A nanobody against a Streptomyces STAS domain-containing protein

The starting design was a nanobody of 121 residues that sat against a largely helical face of its target, a STAS domain-containing protein from an unclassified Streptomyces. It met this face with its framework as well as its three complementarity-determining loops, CDR1 to CDR3. All structures and binding outcomes described here were predicted by computation, and none was measured in a laboratory.

Target sequence, possibly one domain of the protein: MANDETAPPPIPVIRPSGDLDLHTISPFAAELQQLCTQHSAVIVDLAGVTFGDSMFLNQIIAAEKLTDLRLINIPEVIDRVFALTTMYDILTIYPTLQAARNNPPRSGDMG

Starting design: QVQLQESGGGLVQPGGSLRLSCAASGRTSSILASSWFRQAPGKEREFVATAAWDTDETFYADSVQGRFTVSRDNAKNTVYLQMNSLKPEDTAVYYCAIADKLSSDRYKSYWGQGTQVTVSS

Modelled complex:
């Protein structure tokens, strides 16, 4: 059964994996940028990420400015980076994919 | 509670050096890390460098690795960014930030007002 009376499309999910550094970041960066320009919200599932450096961090910062960026499944190595770099003040983390898809916009997005 | 003030910016020729300072005033609980960010006109704010205070681990953007060094002077409540071999693409307003650990799972961040660095021949 389809509901076709203008229901919004599902929020897209991007699932990078492995190390995200200077040598490996380009496919993730390109896909993320494309999704951010095409959608008002984007979900990033970080469960498969094993390393993130400044390239990864700057992609996340840029994406957060472009769209309602929603993060799930933060691995311990990424959690450390986000804590050290004050990112938890600006990032939106959801406990599950369902929560990330269904919750209303953050209050700061309306500014 | 905590105020951060950056200083040390200015105009410098390519290949030159500058040392930025970020003085913290007010009360902190337990500083976890200090960070530097920068923003050029018309561009997104980007990460530059972080020093973790609990482990002394440092973390740099690839674009500045080997040219920039973070340090601190705990007696003066001041953190520094030594910038060497400056390039025109380093031109930006530089911001310092501090992550203050309030409890085992609570943090408060503070940001400075920024200091302009211009690298131009």
């Amino acid at each position: 059964m389809a509901n076709d009376e203008t229901a919004p499309p599902p929020i897209p999910v991007i699932r990078p994996s492995g190390d995200l550094d200077l040598h490996t970041i380009s496919p993730f960066a390109a896909e993320l940028q494309q999704l951010c320009t095409q959608h008002s919200a984007v979900i990033v599932d970080l469960a498969g990420v094993t390393f993130g450096d400044s390239m990864f961090l700057n992609q996340i910062i840029a994406a957060e400015k472009l769209t309602d960026l929603r993060l799930i499944n933060i691995p311990e190595v990424i959690d450390r980076v986000f804590a050290l770099t004050t990112m938890y003040d600006i990032l939106t983390i959801y406990p599950t994919l369902q929560a990330a898809r269904n919750n209303p916009p953050r209050s700061g997005d309306m500014g | 509670q905590v105020q951060l003030q950056e200083s040390g910016g200015g105009l410098v020729q390519p290949g030159g050096s500058l040392r930025l300072s970020c003085a913290a005033s007010g009360r902190t609980s337990s500083i976890l890390a200090s960070s530097w960010f920068r923003q050029a006109p018309g561009k997104e704010r980007e990460f530059v460098a972080t020093a973790a205070w609990d482990t002394d681990e440092t973390f740099y953007a690839d674009s500045v690795q080997g040219r920039f060094t973070v340090s601190r002077d705990n007696a003066k409540n001041t953190v520094y960014l030594q910038m060497n071999s400056l390039k025109p693409e380093d031109t930006a307003v530089y911001y310092c930030a501090i992550a203050d650990k309030l409890s085992s799972d609570r943090y408060k961040s503070y940001w400075g007002q920024g200091t302009q660095v211009t690298v131009s021949s």

Residues are numbered sequentially along each chain, not by an antibody scheme. The binder's Leu32, Ala33, Thr50 and Ala52 gathered around target Leu84, and its Ser35 hydrogen-bonded to that leucine's backbone. In CDR2, Asp54 and Glu57 formed salt bridges with target Arg80, while Phe59 rested against target Asp53. From the framework, Phe37 met target Ile61, and Phe47 lay on target Ser54, Leu57 and Thr85. Ser109 of CDR3 hydrogen-bonded to target Asp89. Each variant made one change to the best design so far and was compared with it.

Thr50Arg, in CDR2, made the nanobody far less likely to bind, by the model. The compact threonine had rested against target Leu84, whereas the arginine variant could not be placed reliably on the target. A long, charged side chain probably found neither room nor a suitable partner beside this hydrophobic residue.

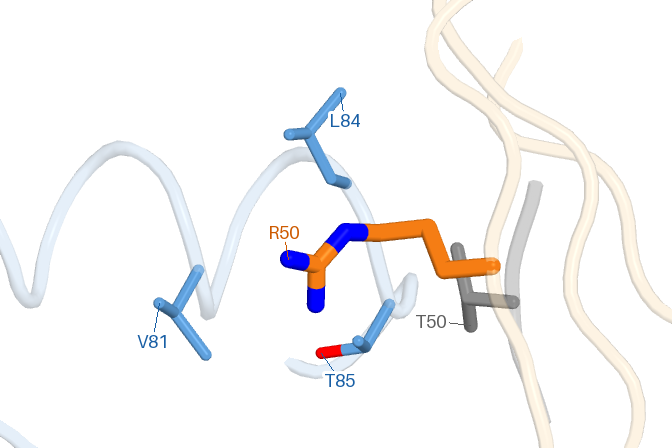
Thr50Arg is shown with the old side chain in gray, the new one in orange, and target Val81, Leu84 and Thr85 in blue. The close-ups each come from a single predicted structure, whose polar contacts are dashed; the text counts only contacts that most of the models share.

With Glu57Tyr, also in CDR2, the model judged binding less likely. Glutamate had paired with target Arg80, and no dependable arrangement emerged with tyrosine. A bulky neutral ring may have been a poor substitute for a negative charge near the arginine.

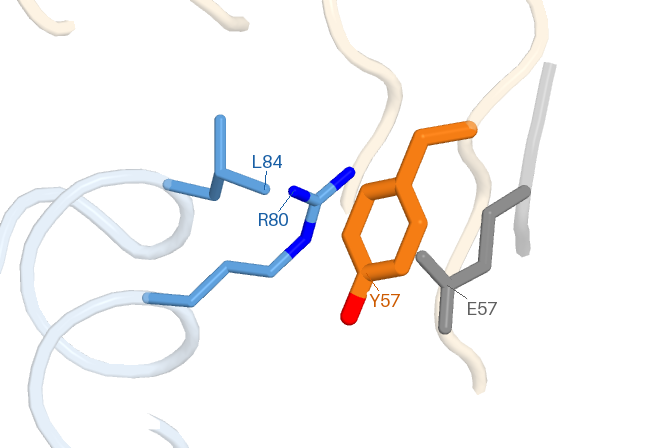
Glu57Tyr is shown with target Arg80 and Leu84.

Ala33Glu, in CDR1, sharply lowered the predicted likelihood of binding. Alanine had touched target Leu84, and the variant had no well-defined position on the target. Glutamate is larger and costly to remove from water, so it plausibly suited this close, nonpolar contact badly.

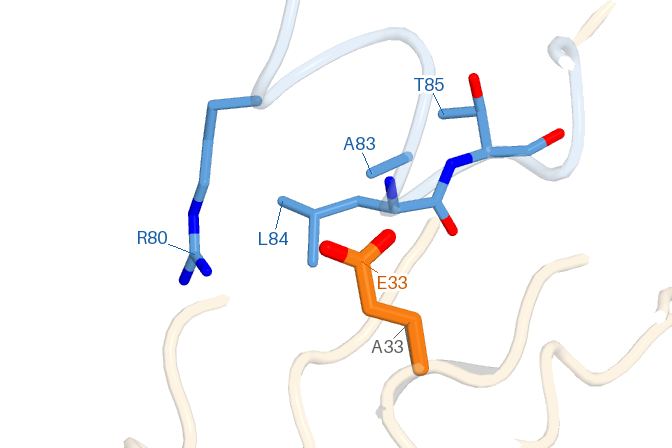
Ala33Glu is laid onto the earlier design's pose, with target Arg80, Ala83, Leu84 and Thr85.

The Ser35Phe variant was far less likely to bind, according to the model. This CDR1 serine had hydrogen-bonded to the backbone of target Leu84, which a phenylalanine side chain cannot do. The ring may also have crowded the interface, although the modelled complex was too uncertain to show this.

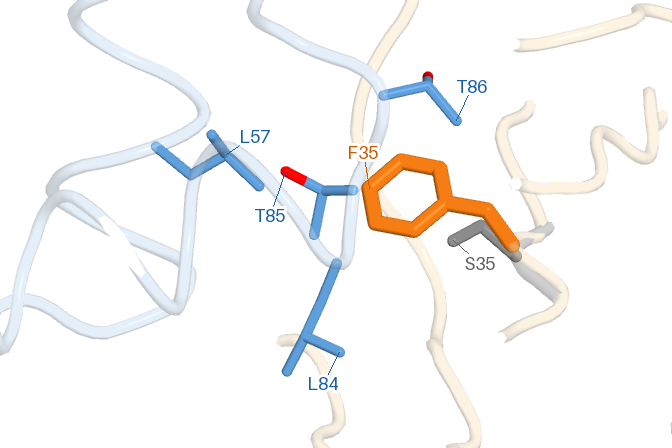
Ser35Phe is laid onto the earlier design's pose, with target Leu57, Leu84, Thr85 and Thr86.

Asp56Pro, in CDR2, made the nanobody far more likely to bind, by the model, and was carried forward. Neither residue made a consistent contact with the target. Elsewhere, binder Phe37 gained packing against target Thr86 and Ile90, and binder Phe47 reached target Ile61 while losing a backbone hydrogen bond to target Asn58. Binder Asp62 no longer lay near the like charge of target Asp53, and binder Leu32 left target Ala83. Proline restricts the backbone, so it may have held CDR2 in a shape that seated the framework better, though removal of a negative charge could also have contributed.

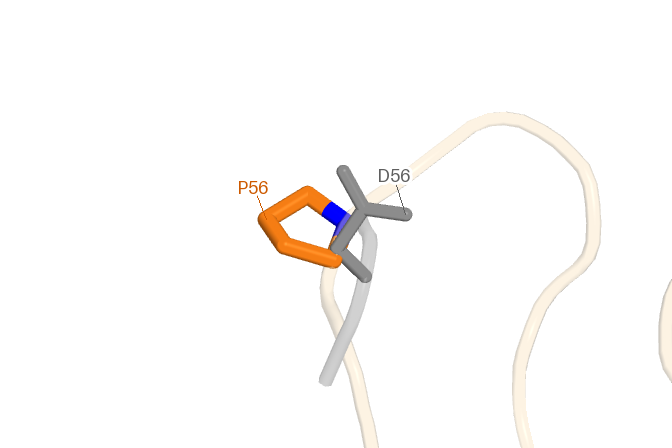
Asp56Pro is shown with the old binder laid onto the new pose and no target residue close enough to draw.

On this new background, Glu57Ile left the design much less likely to bind in the prediction. The salt bridge to target Arg80 disappeared, isoleucine found no lasting partner, and binder Ala52 came away from target Leu84. New contacts from binder Ser35 to target Thr86 and binder Trp111 to target Asp89 did not compensate. A hydrophobic side chain seemed ill suited to this charged neighbourhood.

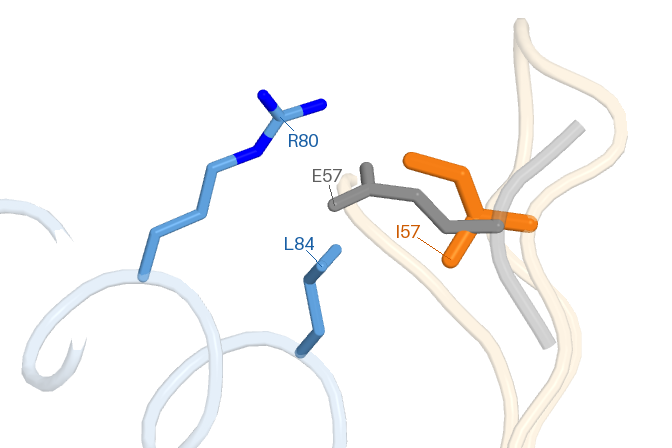
Glu57Ile is shown with target Arg80 and Leu84.

The model rated Phe59Ile, in CDR2, far less likely to bind. In the best design so far, the ring spanned target Asp53, Leu57, Val81 and Thr85. Isoleucine reached only target Ser54 and Thr85, and binder Tyr60 lost its backbone hydrogen bond to that serine. The smaller, branched side chain apparently could not cover the same hydrophobic patch.

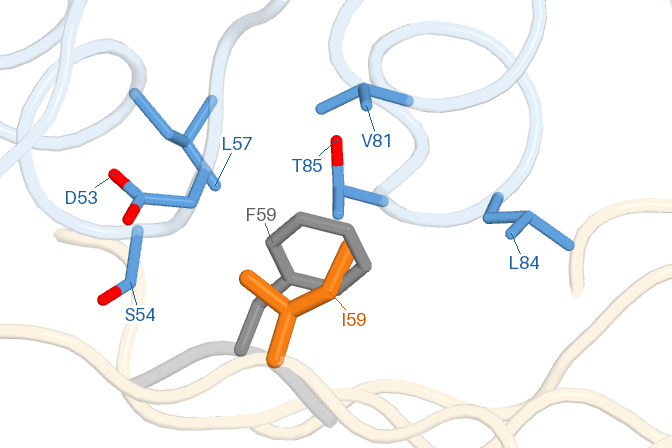
Phe59Ile is shown with target Asp53, Ser54, Leu57, Val81, Leu84 and Thr85.

Lys108Pro, in CDR3, raised the predicted likelihood of binding and joined Asp56Pro in the best design so far. Neither lysine nor proline held a contact with the target, but binder Leu32 now lay against target Ala83 and Leu84. A stiffer CDR3 may have helped CDR1 settle, although the contacts did not establish such a link.

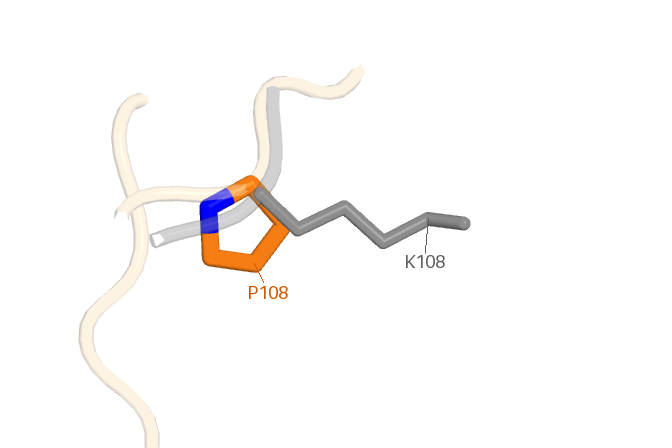
Lys108Pro is shown with no target residue close enough to draw.

With both prolines present, Glu57Leu made binding far less likely, by the model. The glutamate that had paired with target Arg80 was gone, and the variant could not be positioned with confidence. Leucine thus behaved like isoleucine, suggesting that the difficulty lay in nonpolar character more than in where the side chain branched.

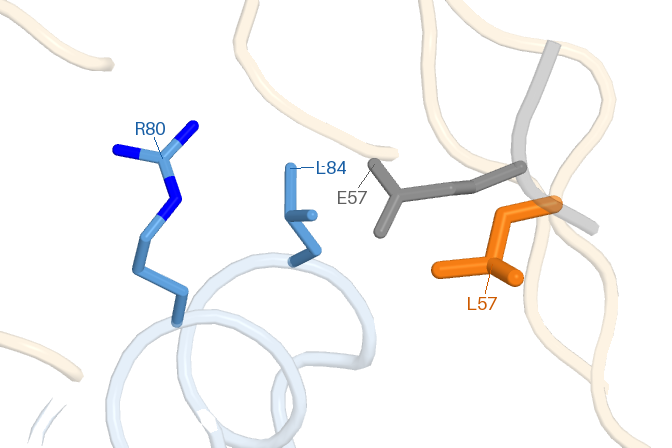
Glu57Leu is shown with target Arg80 and Leu84.

For Phe59Met, the modelled chance of binding fell steeply. Phenylalanine had by now covered target Asp53, Leu57, Val81, Leu84 and Thr85, of which methionine retained only Val81. Binder Phe37 also lost target Thr86 and Met87, and binder Phe47 lost target Ile61, although CDR3 gained some packing. Hydrophobicity alone appeared insufficient without the broad, rigid ring.

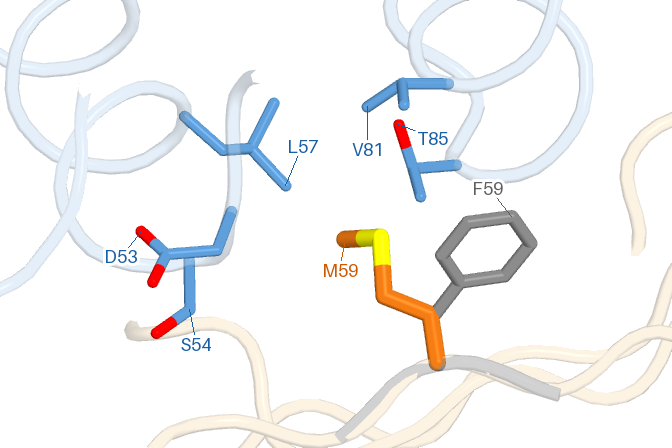
Phe59Met is shown with the old binder laid onto the new pose, beside target Asp53, Ser54, Leu57, Val81 and Thr85.

Glu57Asp left the nanobody about as likely to bind as before, by the model, and was not kept. The shorter aspartate lost the salt bridge to target Arg80 and made no other regular contact, so the bridge itself appeared dispensable. Since tyrosine, isoleucine and leucine had all fared worse, what mattered was perhaps a negative, well-hydrated side chain in the arginine's vicinity.

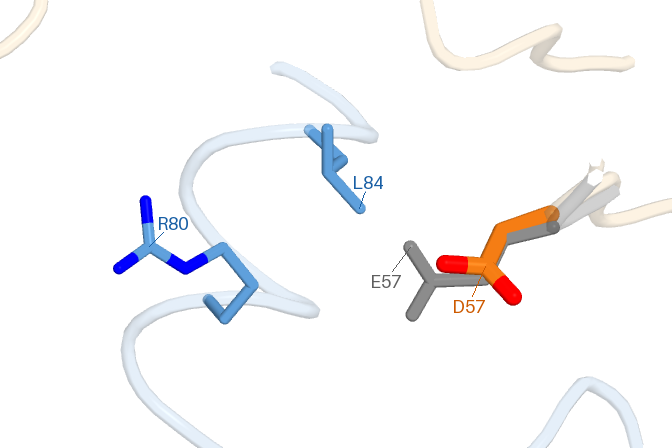
Glu57Asp is shown with target Arg80 and Leu84.

Leu32Gln, in CDR1, gave a variant predicted to be less likely to bind. Leucine had covered target Ala83 and Leu84, whereas glutamine met only Leu84, and binder Phe59 lost its own contact with that target leucine. A polar amide was probably a poorer match for these nonpolar side chains.

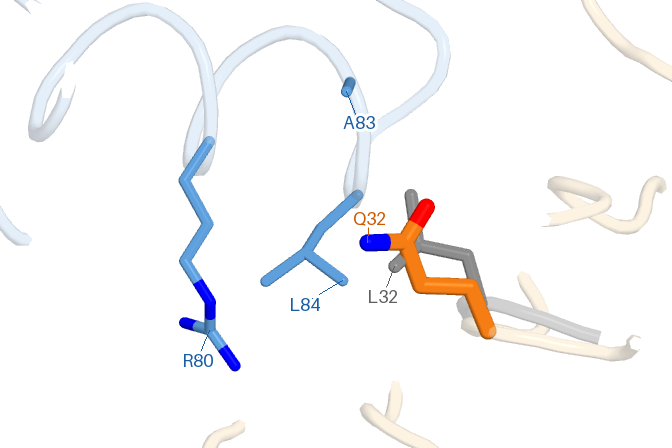
Leu32Gln is shown with target Arg80, Ala83 and Leu84.

After Ala33Gln, the model found binding much less likely. Alanine had fitted against target Leu84, but glutamine yielded no trustworthy complex. Because a neutral side chain was rejected as glutamate had been, charge alone could not explain both results, and size or polarity was the more probable obstacle.

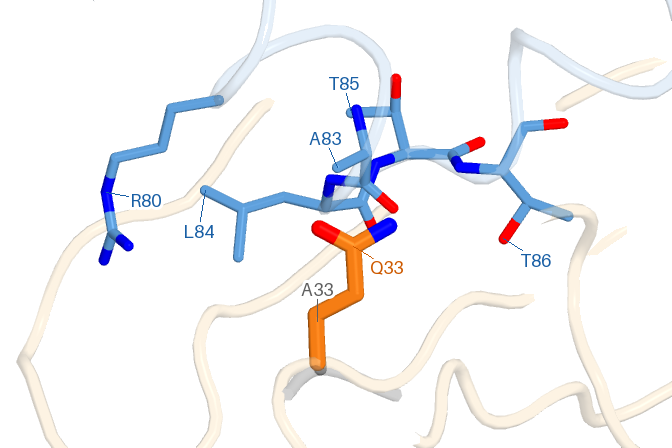
Ala33Gln is laid onto the earlier design's pose, with target Arg80, Ala83, Leu84, Thr85 and Thr86.

Leu32Thr reduced the computed likelihood of binding. Threonine lost target Ala83 and only grazed target Leu84, from which binder Phe59 again withdrew. A new contact between binder Arg106 and target Tyr88 did not make up the difference. Threonine was presumably too short and too polar to replace leucine here.

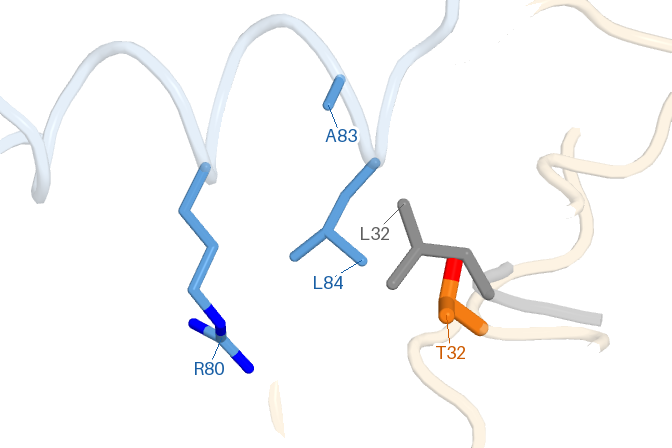
Leu32Thr is shown with target Arg80, Ala83 and Leu84.

With Leu32Ile, the predicted likelihood of binding was essentially unchanged, and leucine was retained. Isoleucine preserved the packing against target Ala83 and Leu84. Hydrogen bonds appeared from binder Thr55 to target Arg80 and from binder Trp111 to target Asp89, without evident benefit. Together with glutamine and threonine, this suggested that the position needed nonpolar bulk more than an exact shape.

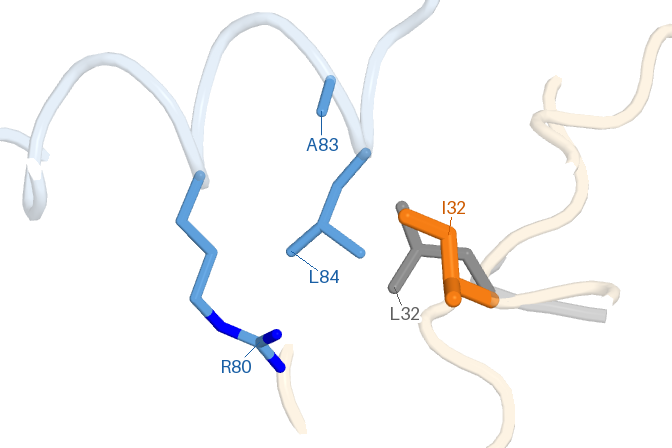
Leu32Ile is shown with target Arg80, Ala83 and Leu84.

Phe59Ile, now made in the presence of Lys108Pro, was again far less likely to bind, by the model. The ring had stretched from target Asp53 and Leu57 across to Val81, Leu84 and Thr85, and this time its replacement gave no reliable binding geometry. The added proline evidently had not relieved the dependence on phenylalanine.

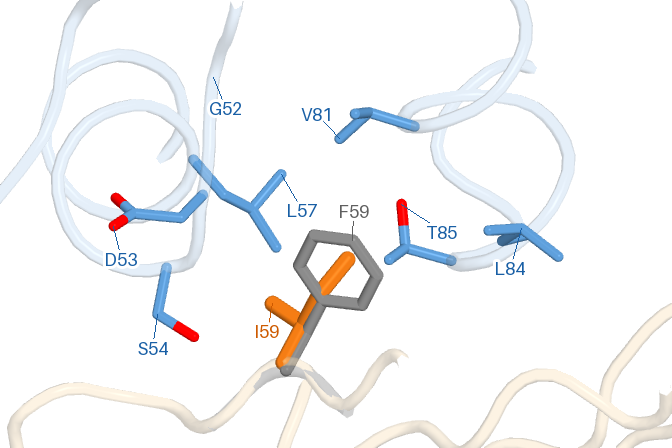
Phe59Ile is laid onto the earlier design's pose, with target Gly52, Asp53, Ser54, Leu57, Val81, Leu84 and Thr85.

The Thr50Val variant was much less likely to bind in the model. Valine has nearly the shape of threonine and touched the same target residues, Leu84 and Thr85, so its own contacts did not explain the drop. Elsewhere, binder Leu32, Phe37 and Phe47 lost target Leu84, Thr86 and Ile61, respectively, while other contacts formed with target Ser54 and Thr86. The threonine hydroxyl may have supported the binder's local structure.

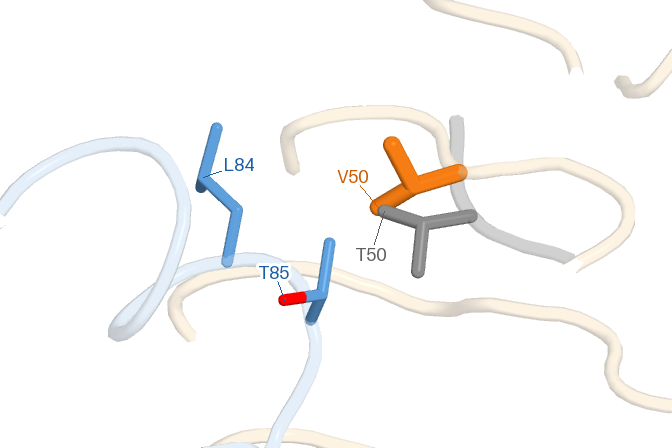
Thr50Val is shown with target Leu84 and Thr85.

Ala99Arg, in CDR3, made predicted binding less likely. Alanine had only brushed target Ala83, Leu84 and Thr86. Arginine hydrogen-bonded to the backbone of target Ala83, lay against target Thr86 and formed a salt bridge with target Asp89. However, binder Tyr107 lost its hydrogen bond to target Asp79, and binder Glu44 came near the like charge of target Glu64. These shifts, with the cost of confining a long side chain, may have outweighed the added contacts.

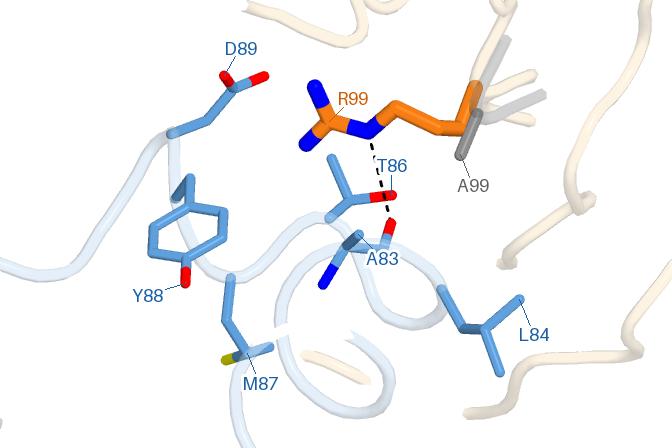
Ala99Arg is shown with target Ala83, Leu84, Thr86, Met87, Tyr88 and Asp89.

Thr50Tyr greatly reduced the modelled likelihood of binding. Threonine had sat against target Leu84 and Thr85, and the tyrosine variant found no convincing placement. Although tyrosine carries a hydroxyl, its ring was probably too large. Alongside arginine and valine, it pointed to a need for both small size and polarity.

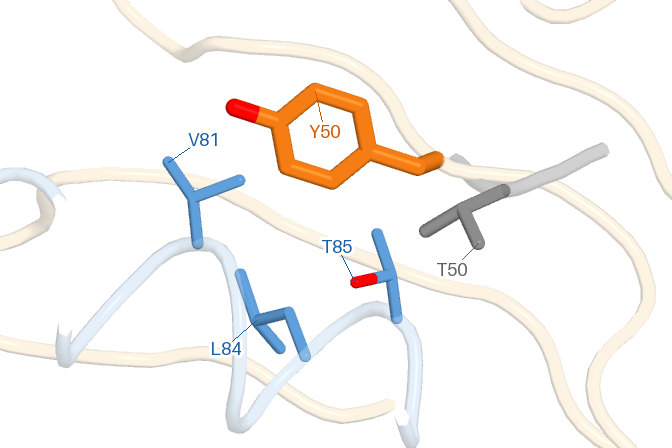
Thr50Tyr is shown with target Val81, Leu84 and Thr85.

The best design overall carried Asp56Pro and Lys108Pro. By the model, it was far more likely to bind than the starting design, and its interface was predicted with confidence.

Final design: QVQLQESGGGLVQPGGSLRLSCAASGRTSSILASSWFRQAPGKEREFVATAAWDTPETFYADSVQGRFTVSRDNAKNTVYLQMNSLKPEDTAVYYCAIADKLSSDRYPSYWGQGTQVTVSS

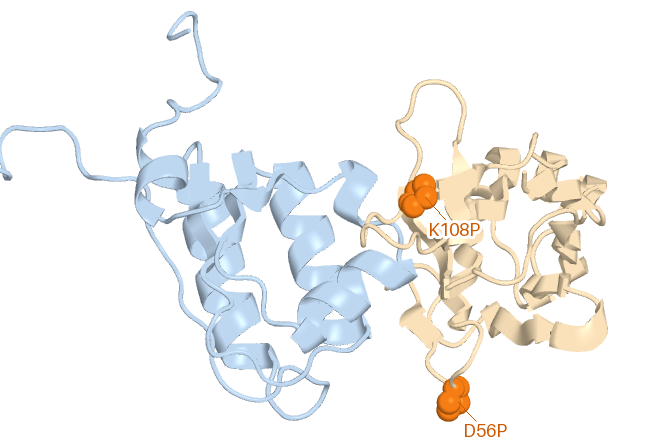
The whole final complex is shown with the target in pale blue, the binder in pale orange, and the side chains changed by Asp56Pro and Lys108Pro as orange spheres.

Taken together, the predictions favored a binder that fitted closely around target Leu84 and covered the neighbouring surface formed by target Leu57, Val81 and Thr85. On the binder, this called for leucine or isoleucine at position 32, a small alanine at 33, serine over a bulky ring at 35, threonine at 50 and the broad ring of phenylalanine at 59. Binder Phe37 and Phe47 extended the packing towards target Ile61 and Met87, although neither was varied. Near target Arg80, binder position 57 was best served by an acidic residue, with or without a direct salt bridge.

The predicted gains came from prolines at binder positions 56 and 108, loop sites that made no consistent contact with the target and probably acted through the binder's shape. At the interface itself, the predictions favored avoiding large side chains at binder positions 33, 35 and 50, loss of the hydroxyl at 50, polar residues at 32, hydrophobic residues at 57, nonaromatic replacements at 59, and arginine at 99 despite the contacts it added.